# Redesigning a Two-Helix Minibinder, Substitution by Substitution

## The starting design and how it sits

The target is dTDP-4-dehydrorhamnose 3,5-epimerase from Bacteria, an enzyme of the pathway that makes the sugar donor dTDP-L-rhamnose. The binder is a 69-residue minibinder.

Target sequence: MKAEPLKILGMFLITLEKHGDERGFFLETYRESLFAEFGIHDKFVQDNRSFSLKNVLRGMHYQIQKPKANMVSVLRGKIFDVGVDLRQNSSTFGQWCGVELSAEKPQHLFLPAGVAHGFCTLSDENEMTYKCAGYYDPNDEGGLLWNDPIVGIEWPVANPLINERDNTFPTLSEISAWRLPQLSL

Starting binder sequence: MTLEELAEILKEEREGRERQIRILLLQMANALAQGASPEERRRYREFLRQLLREYEAIVEAEEAVAAAQ

Modelled complex:
Amino acid sequence: MKAEPLKILGMFLITLEKHGDERGFFLETYRESLFAEFGIHDKFVQDNRSFSLKNVLRGMHYQIQKPKANMVSVLRGKIFDVGVDLRQNSSTFGQWCGVELSAEKPQHLFLPAGVAHGFCTLSDENEMTYKCAGYYDPNDEGGLLWNDPIVGIEWPVANPLINERDNTFPTLSEISAWRLPQLSL
Amino acid sequence: MTLEELAEILKEEREGRERQIRILLLQMANALAQGASPEERRRYREFLRQLLREYEAIVEAEEAVAAAQ
Repeated sequence: MKAEPLKILGMFLITLEKHGDERGFFLETYRESLFAEFGIHDKFVQDNRSFSLKNVLRGMHYQIQKPKANMVSVLRGKIFDVGVDLRQNSSTFGQWCGVELSAEKPQHLFLPAGVAHGFCTLSDENEMTYKCAGYYDPNDEGGLLWNDPIVGIEWPVANPLINERDNTFPTLSEISAWRLPQLSL
Repeated sequence: MTLEELAEILKEEREGRERQIRILLLQMANALAQGASPEERRRYREFLRQLLREYEAIVEAEEAVAAAQ
């Protein structure tokens, strides 16, 4: 298992080692002591699983008063997984980074607290899991428009399927500076 | 750390502050267009002043490193 830093500060692409033969495979997906050596000290307290069909886009999501880290993997299919740095004291503020995650090449994308998350799906059927370093709080939810012109995410899907909430998020210029992630903790 | 490594770090910090200032100006312009309160206007001015001070400090450090090379 190895971690590669990405251009957004504190984002890592973690490549897992799959061990297998013609009957199947085994892999270790999380080991606290090894992740601490990568510099990931977050306490993951909630795991989520989701399923999405092809060309689905969800995001860009974050929490405002209690921002939390997320670690994303794909169990089935393939996605384009994206972070946007909304940490106002970061040298990478307003930049984005995207990676392709698939079941065939087991990897985690780690997004530190204050990095907004979104993805779009590339296979017919896609199943993903993510560990959260904080509980989901629907009253603390913030959103950034997926096609915000300032951030300029280059999505690999031209006409994604997006729900009404996500498609009506504000642009970065429309979000109050005090409604971006508050990283005092 | 070499002077060259320090110069690269300072360049990245300067570019990040320039990006943050640009985005803050856009957020402020939107807030003004939406009828920002006097308190909101004051908070934006204070934040902009803080960012400009940090930006100037980085530029000065870059110039000092350049002069030492």

Nobody has measured binding here: the structures and the effects described are all computed by a structure prediction model.

Two binder helices face the target. On helix 1, the Arg19 side chain hydrogen-bonds to the backbone of target Ser91 and lies against target Gln95. Gln20 bonds to the backbone of target Gln88 and also touches target Phe93. Ile23 sits among target Phe93, Ile150 and Leu172, and Leu26 also meets Ile150. Gln27 bonds to the backbone of target Leu172 and Ile175, resting on Ser173 and Ala177. Asn30 meets target Glu174.

On helix 2, Arg43 and Tyr44 both contact target Trp178, and Tyr44 also bonds to the backbone of target Ala177. Phe47 covers target Gln88 and Ala177.

Each round below changes the best design so far. Try to answer each question before reading on.

## Methionine in place of Gln27

Should methionine in place of Gln27 be a priority when choosing which binders to make?

No, deprioritize it; binding is predicted to fall sharply, and the starting design stays the best so far. Gln27, on helix 1, holds two backbone hydrogen bonds, to target Leu172 and Ile175. The model cannot place Met27 with confidence, so its new contacts are unreadable. A likely reason for the fall is that methionine's side chain is nonpolar and cannot replace those bonds.

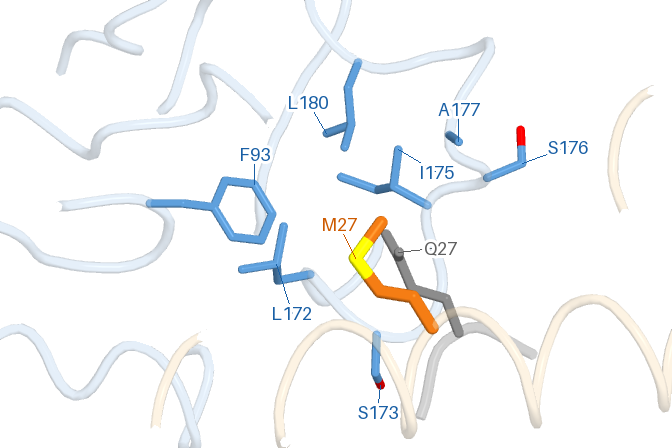
Methionine in place of binder Gln27, with the old side chain gray, the new one orange and target residues including Leu172, Ser173, Ile175 and Ala177 blue. The close-ups each come from a single predicted structure, whose polar contacts are dashed; some don't hold up in repeat predictions, and the text doesn't count them.

## Threonine in place of Glu13, histidine in place of Tyr44

Does putting threonine at Glu13 and histidine at Tyr44 leave binding unchanged?

No, binding is predicted to go down, by a large margin, so neither substitution is kept. Glu13 only grazes target Ser91, and Thr13 makes no lasting contact. His44 still lies against target Trp178 but loses the bond to the backbone of Ala177. Arg19 also drops its bond to Ser91, while Asn30 picks up one to the backbone of Ser173. The lost polar contacts may outweigh the new one, though the pair cannot be split into separate effects.

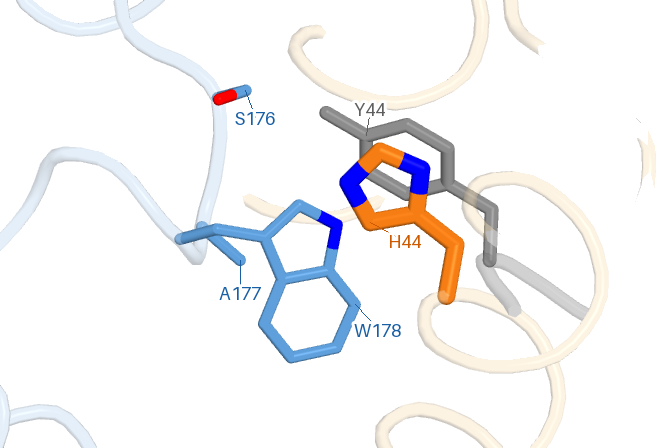
Histidine in place of binder Tyr44, shown with target Ser176, Ala177 and Trp178.

## Histidine in place of Phe47

How would you rate histidine in place of Phe47 as a modification to the binder's binding?

Harmful, most likely, and by a wide margin in the prediction; Phe47 stays. On helix 2, Phe47 rests on target Gln88 and Ala177, whereas His47 only skims them. Elsewhere, Gln20 gains a bond to the backbone of target Ser90 and Glu40 moves against Trp178, but Gln20 gives up its packing on Gln88 and Gln27 its packing on Ala177. A smaller, more polar ring probably fills this place less well in the starting design.

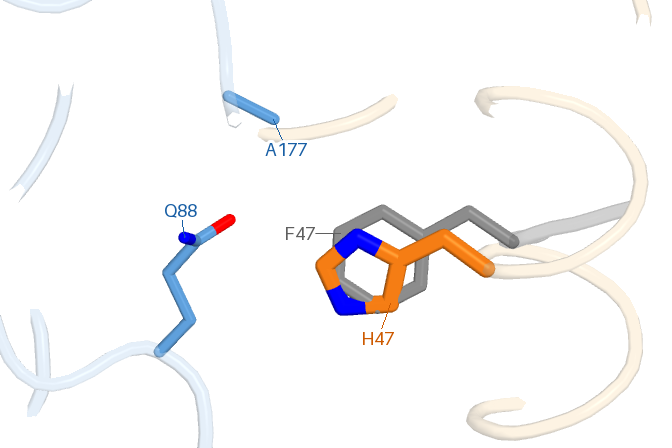
Histidine in place of binder Phe47, shown with target Gln88 and Ala177.

## Alanine in place of Arg19

Would you kindly say whether alanine in place of Arg19 looks like a gain or a loss for binding?

Seemingly a loss, and a large one as modelled, so Arg19 remains. It sits on helix 1, bonded to the backbone of target Ser91 and resting on Gln95. Ala19 retains only a faint touch on target Phe93. Alanine's short, nonpolar side chain can neither reach as far nor form the hydrogen bond, which plausibly accounts for the drop.

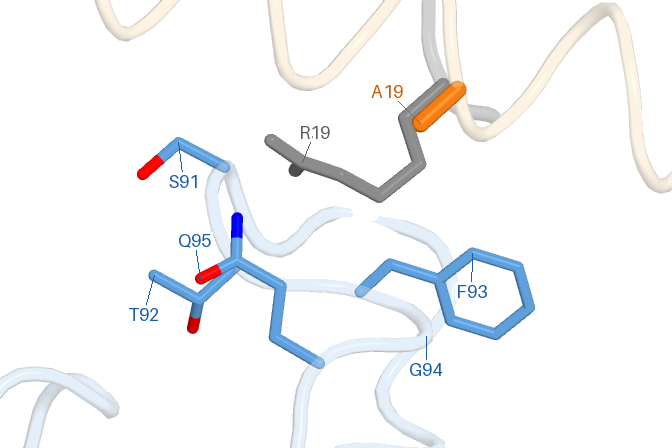
Alanine in place of binder Arg19, shown with target Ser91, Phe93 and Gln95.

## Glutamate in place of Arg17

Is glutamate in place of Arg17 likely to make the binder stickier toward the target?

No, it is likely to be much less sticky, according to the model, and the best design so far is unchanged. Arg17, on helix 1, has just a slight contact with target Asn89, and Glu17 has no steady one. Gln27 also loses its bond to the backbone of Leu172. These contacts are too modest to explain so large a fall. The swap does reverse a charge near the interface, which may matter in a way the contacts do not show.

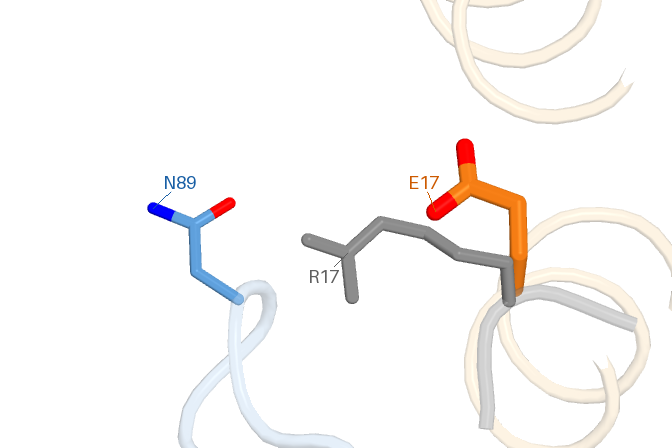
Glutamate in place of binder Arg17, shown with target Asn89.

## Tryptophan in place of Arg19, histidine in place of Arg43

Would tryptophan at Arg19 together with histidine at Arg43 be considered an affinity-maturing change?

No, it is predicted to erode affinity badly, and both arginines stay. Arg19 supplies the bond to the backbone of target Ser91 and the packing on Gln95; Arg43, on helix 2, lies against target Trp178. Neither replacement gets a trustworthy placement, so what they touch is unknown. Losing arginine's long, charged side chain at position 19 is one plausible cause, since alanine there also does badly, but the share owed to His43 is unclear.

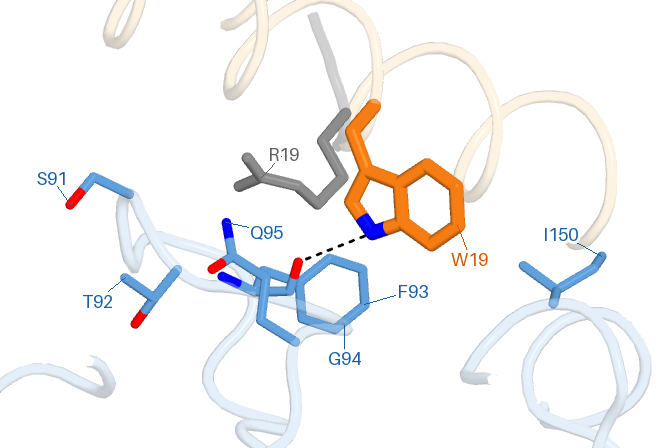
Tryptophan in place of binder Arg19, shown with target Ser91, Phe93, Gln95 and Ile150.

## Isoleucine in place of Glu12, aspartate in place of Asn30

Should isoleucine at Glu12 with aspartate at Asn30 be prioritized for making?

There is no particular reason to; binding is predicted to be about the same, and the pair is not carried forward. Both positions are on helix 1. Ile12 grazes target Ser91 just as Glu12 does, and Asp30 stays against target Glu174 as Asn30 does. Gln27 loses its bond to the backbone of Leu172, yet the prediction hardly moves. The preserved contacts at the two changed positions fit a neutral result.

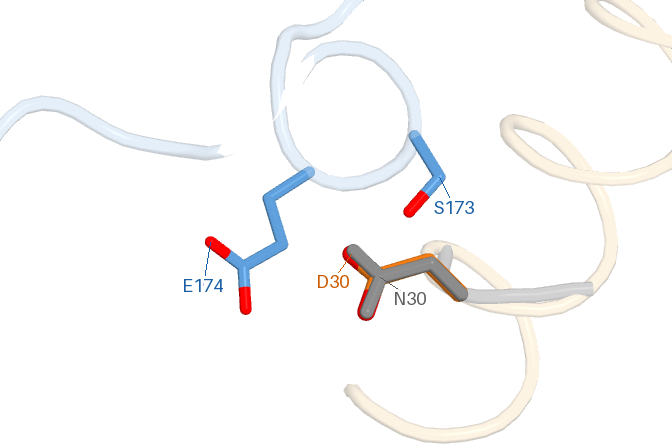
Aspartate in place of binder Asn30, shown with target Ser173 and Glu174.

## Phenylalanine in place of Leu24, tyrosine in place of Leu26, tyrosine in place of Phe47

Is binding left unchanged by phenylalanine at Leu24, tyrosine at Leu26 and tyrosine at Phe47?

No, binding is expected to go down, and a long way; all three are dropped. Yet the contacts look fuller. Phe24 settles on target Ala177, which Leu24 only brushes. Tyr26 keeps Ile150 and adds Ser173. Tyr47 keeps Ala177 and forms a hydrogen bond with Gln88. Nothing in this list explains the loss. Three larger side chains may be hard to fit together, but that is a guess, and no single one can be blamed.

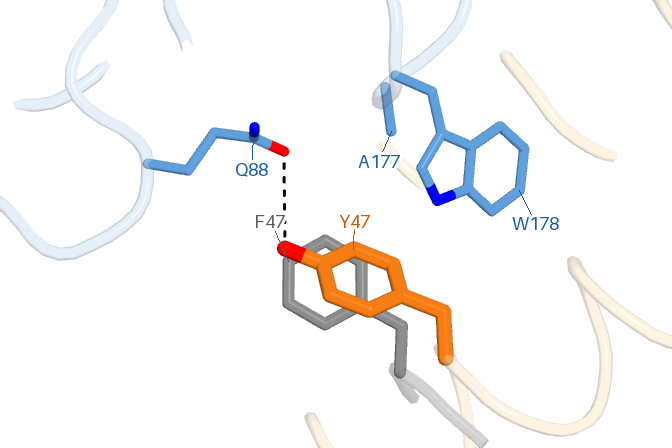
Tyrosine in place of binder Phe47, shown with target Gln88, Ala177 and Trp178.

## Leucine in place of Gln27, asparagine in place of Tyr44

Rate the combination of leucine at Gln27 and asparagine at Tyr44 as a change to the binder's binding.

Harmful, most likely; the predicted loss is large, and the starting design still leads. Gln27 bonds to the backbone of target Leu172 and Ile175, and Tyr44 bonds to that of Ala177 while covering Trp178. The model is unsure where either new side chain goes. Leucine cannot hydrogen-bond through its side chain, and asparagine has no aromatic ring to set against Trp178, so either change could contribute.

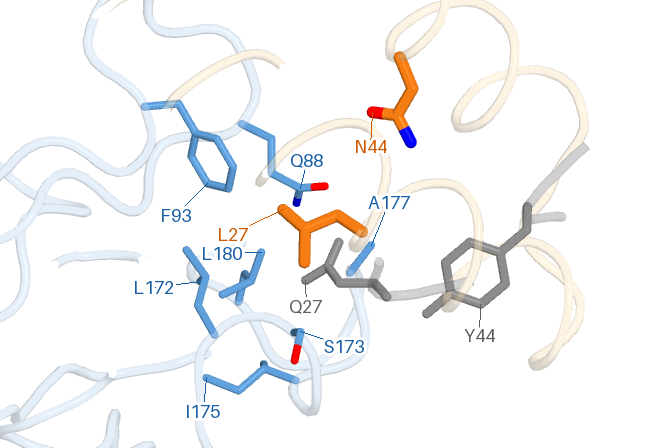
Leucine in place of binder Gln27 and asparagine in place of binder Tyr44, shown with target Leu172, Ser173, Ile175 and Ala177.

## Alanine in place of Glu13, arginine in place of Gln20, glutamine in place of Phe47

Would you kindly tell me whether alanine at Glu13, arginine at Gln20 and glutamine at Phe47 together are a gain or a loss?

Seemingly a loss, predicted to be large, so none is adopted. Ala13 still skims target Ser91. Arg20 still meets Gln88 and Phe93 and bonds to Gln88. Arg19 even gains a bond to the backbone of Phe93. Against that, Gln47 only brushes Ala177, and Gln27 loses both its bond to Leu172 and its packing on Ala177. The weaker cover over Ala177 may be the cost, though the three substitutions remain tangled.

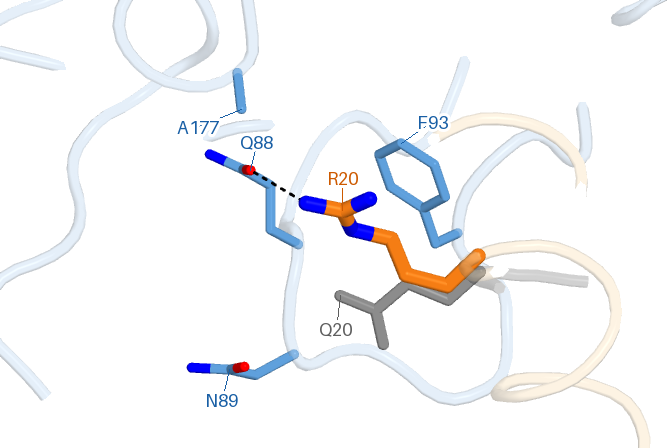
Arginine in place of binder Gln20, shown with target Gln88, Asn89, Phe93 and Ala177.

## Isoleucine in place of Arg43, histidine in place of Tyr44

Are isoleucine at Arg43 and histidine at Tyr44 likely to make the binder stickier?

No, they likely make it far less sticky, as computed, and the original pair stays. These neighbors on helix 2 both lie against target Trp178, and Tyr44 adds the bond to the backbone of Ala177. Neither Ile43 nor His44 can be placed reliably. Disturbing both partners of Trp178 at once is a reasonable explanation, but it does not say which one matters more.

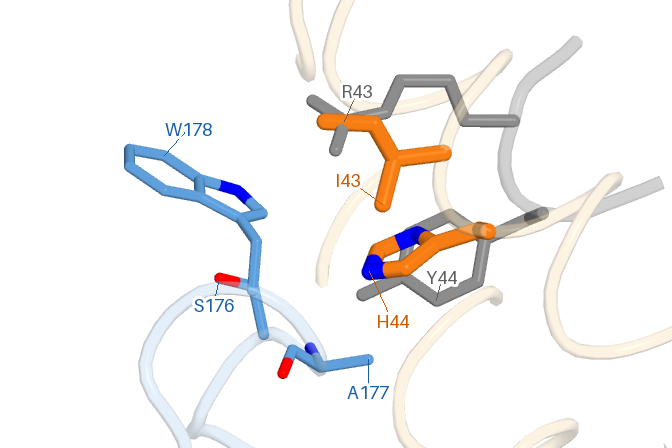
Isoleucine in place of binder Arg43 and histidine in place of binder Tyr44, shown with target Ser176, Ala177 and Trp178.

## Valine in place of Ile23

Would valine in place of Ile23 be considered an affinity-maturing change?

Yes, it is predicted to mature affinity, and the Val23 design becomes the best so far. On helix 1, Ile23 touches target Phe93, Ile150 and Leu172; Val23 keeps Phe93 and Leu172 but lets go of Ile150. Meanwhile, Arg17 settles on target Asn89, and Arg19 adds a bond to the backbone of Phe93. The slightly smaller side chain may let the neighboring arginines sit better.

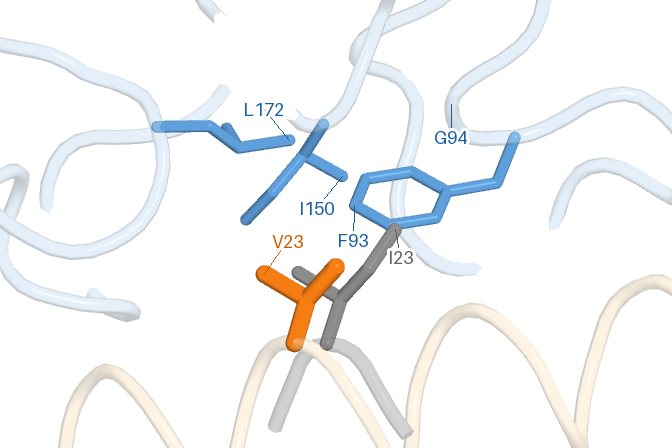
Valine in place of binder Ile23, shown with target Phe93, Ile150 and Leu172.

## Methionine in place of Gln20, isoleucine in place of Val23

Starting now from the Val23 design, should methionine at Gln20 with isoleucine back at position 23 be prioritized?

No, deprioritize it; binding is predicted to fall a long way, and Val23 is kept. Met20 still touches target Phe93 but loses Gln88, both the backbone bond and the packing. Ile23 regains Ile150, while Arg17 comes away from Asn89. Methionine's lack of a hydrogen-bonding side chain is a likely factor, with the return of isoleucine perhaps adding to it.

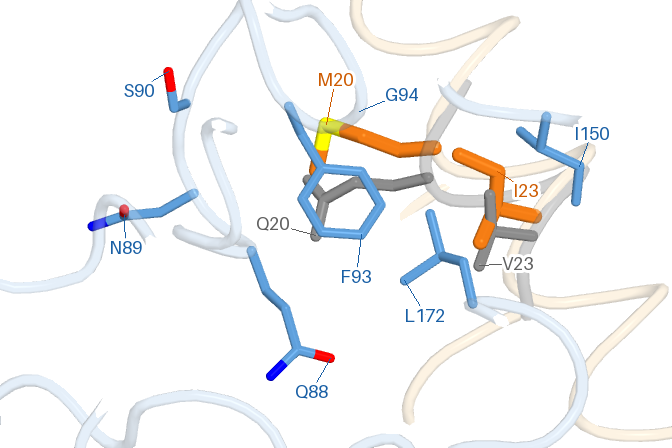
Methionine in place of binder Gln20 and isoleucine in place of binder Val23, shown with target Gln88, Phe93, Ile150 and Leu172.

## Tryptophan in place of Glu40

Does tryptophan in place of Glu40 leave binding unchanged?

No, binding is predicted to go down steeply, so Glu40 stays. In the best design so far, this helix 2 residue lies against target Trp178. Trp40 has no dependable placement, so its contacts cannot be compared. Its much larger bulk may be hard to accommodate, but the contacts cannot confirm that.

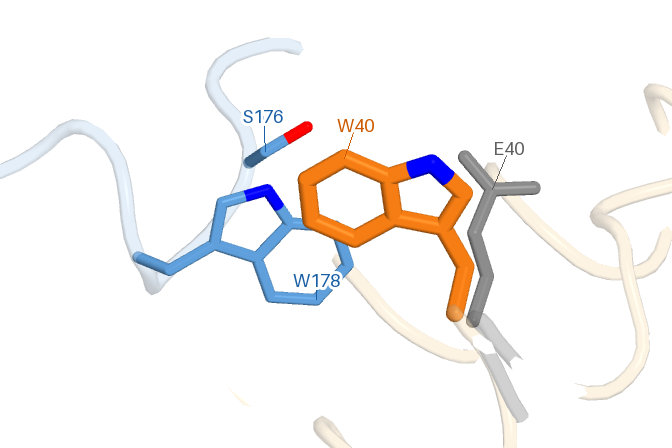
Tryptophan in place of binder Glu40, laid onto the earlier design's pose, with target Ser176 and Trp178.

## Tyrosine in place of Gln20, histidine in place of Phe47

How do tyrosine at Gln20 and histidine at Phe47 rate together?

Beneficial, most likely; the model predicts better binding, and both join Val23 in the new best design. Tyr20 keeps its packing on target Gln88 and Phe93 but gives up the bond to the backbone of Gln88. Phe47 was resting on Ala177 and Trp178, and His47 just skims Gln88. Arg17 also loses Asn89. The contact list shrinks, so it does not explain the gain. An aromatic ring at position 20 may suit Phe93. Histidine at 47 fares badly alone in the starting design, so its part here is uncertain.

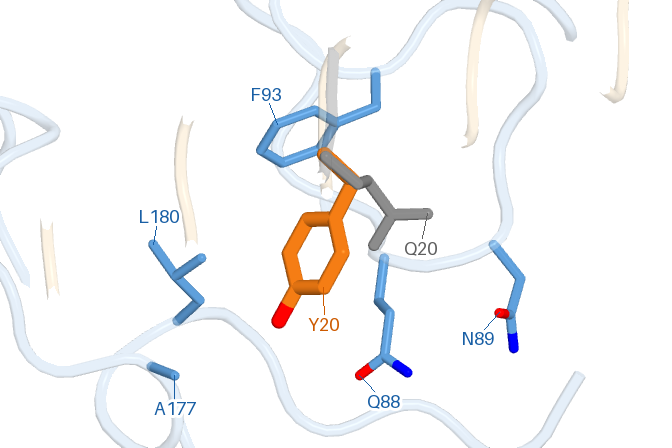
Tyrosine in place of binder Gln20, shown with target Gln88, Asn89, Phe93 and Ala177.

## Aspartate in place of Glu12, alanine in place of Glu13, glutamine in place of Leu51

Would you say that aspartate at Glu12, alanine at Glu13 and glutamine at Leu51 make a gain or a loss?

Seemingly a gain: predicted binding improves, and all three are carried forward. Asp12 grazes target Ser91, as Glu12 does. Ala13 keeps a light touch on Ser91 but leaves Asn89. Gln51, on helix 2, newly brushes Gln88, where Leu51 has no steady contact. Such faint changes do not account for the improvement, and the credit cannot be divided among the three.

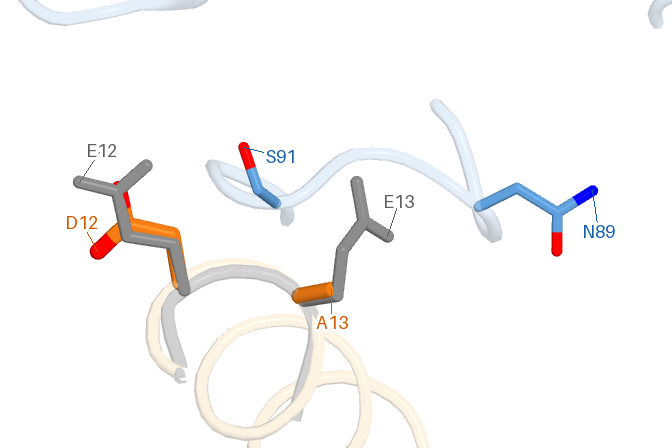
Aspartate in place of binder Glu12 and alanine in place of binder Glu13, shown with target Asn89 and Ser91.

## Glutamate in place of Arg19, methionine in place of Glu54

Is the binder likely to become stickier with glutamate at Arg19 and methionine at Glu54?

No, it likely becomes much less sticky by the model's account, and the best design so far stands. Arg19 now bonds to the backbone of both Ser91 and Phe93 and rests on Gln95. Glu19 loses all of this, keeping a faint touch on Ile150. Asn30 also leaves Glu174. Met54, on helix 2, skims target Asn89 just as Glu54 does. The reversed charge at position 19 is the likelier culprit, though the two are not tested apart.

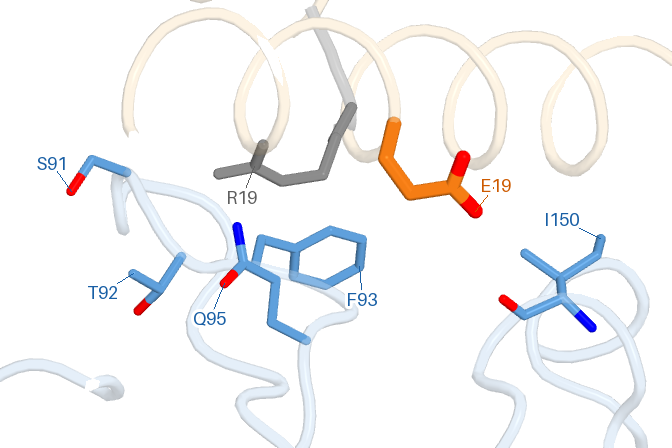
Glutamate in place of binder Arg19, shown with target Ser91, Phe93, Gln95 and Ile150.

## Glutamate in place of Asp12, glutamate in place of Tyr44

Would returning glutamate to position 12 and placing glutamate at Tyr44 count as affinity-maturing?

No, the pair is predicted to erode affinity, plainly though not drastically, and neither is kept. Glu12 grazes target Ser91 just as Asp12 does. Glu44 has no steady contact, whereas Tyr44 bonds to the backbone of Ala177 and packs on Ala177 and Trp178. Gln27 also leaves Ala177. Replacing an aromatic side chain with a charged, nonaromatic one probably costs the grip on Trp178.

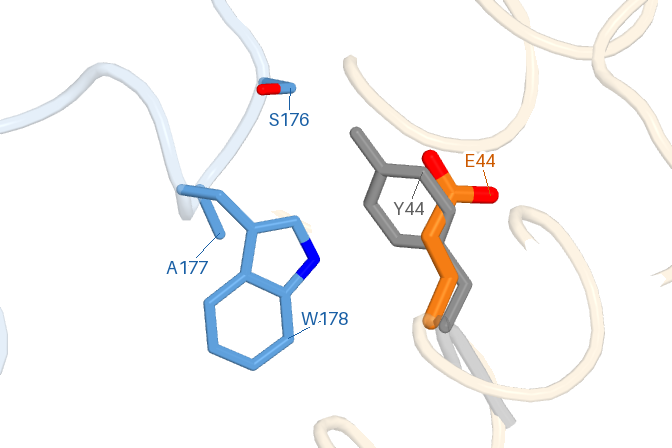
Glutamate in place of binder Tyr44, shown with target Ser176, Ala177 and Trp178.

## The best design overall

The best design overall carries Asp12, Ala13, Tyr20, Val23, His47 and Gln51. Its predicted binding is far better than the starting design's, and the model is confident of its interface. There Tyr20 hydrogen-bonds to target Gln88, and His47 rests on Trp178.

Final binder sequence: MTLEELAEILKDAREGRERYIRVLLLQMANALAQGASPEERRRYREHLRQQLREYEAIVEAEEAVAAAQ

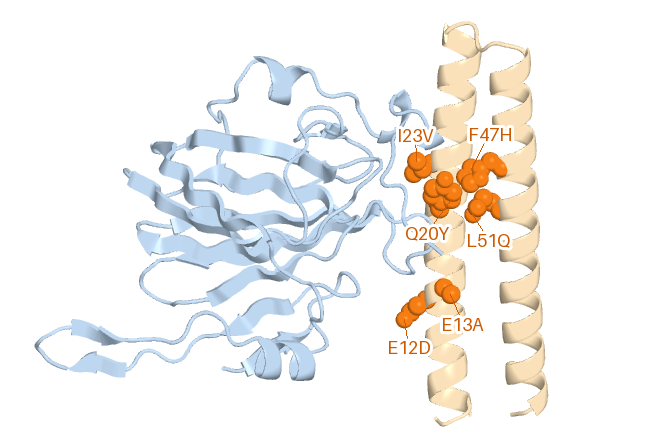
The whole final complex, with the target pale blue, the binder pale orange and the side chains that differ from the start as orange spheres.

## What this target wants from a binder

The predictions favor a polar, hydrogen-bonding strip along helix 1. Position 19 wants arginine, which reaches the backbone of target Ser91 and Phe93; alanine alone fails there, and tryptophan and glutamate fail in company. Position 27 wants glutamine for the backbone of Leu172 and Ile175. Methionine alone is costly, and leucine also does badly in a pair. Arg17 is best left positive, although its contacts do not explain why.

Between those anchors, position 23 favors a compact, branched nonpolar side chain: valine beats isoleucine when tested alone. Position 20 seems to favor tyrosine, which pairs an aromatic ring with a polar group beside Gln88 and Phe93, but its gain arrives together with His47. Arginine and methionine at 20 appear only in losing combinations.

On helix 2, position 44 wants tyrosine against Trp178 and Ala177. Histidine, asparagine and glutamate all accompany losses, though never alone. Arg43 probably helps on Trp178, with the same caution. Position 47 depends on its surroundings: histidine hurts in the starting design yet belongs to a winning pair later. At position 40, tryptophan is best avoided.

At the edge, positions 12, 13 and 51 touch the target only lightly. Aspartate, alanine and glutamine there help as a set, for reasons the contacts leave open. A broader caution follows: more contacts do not guarantee a better prediction, and fewer do not rule one out.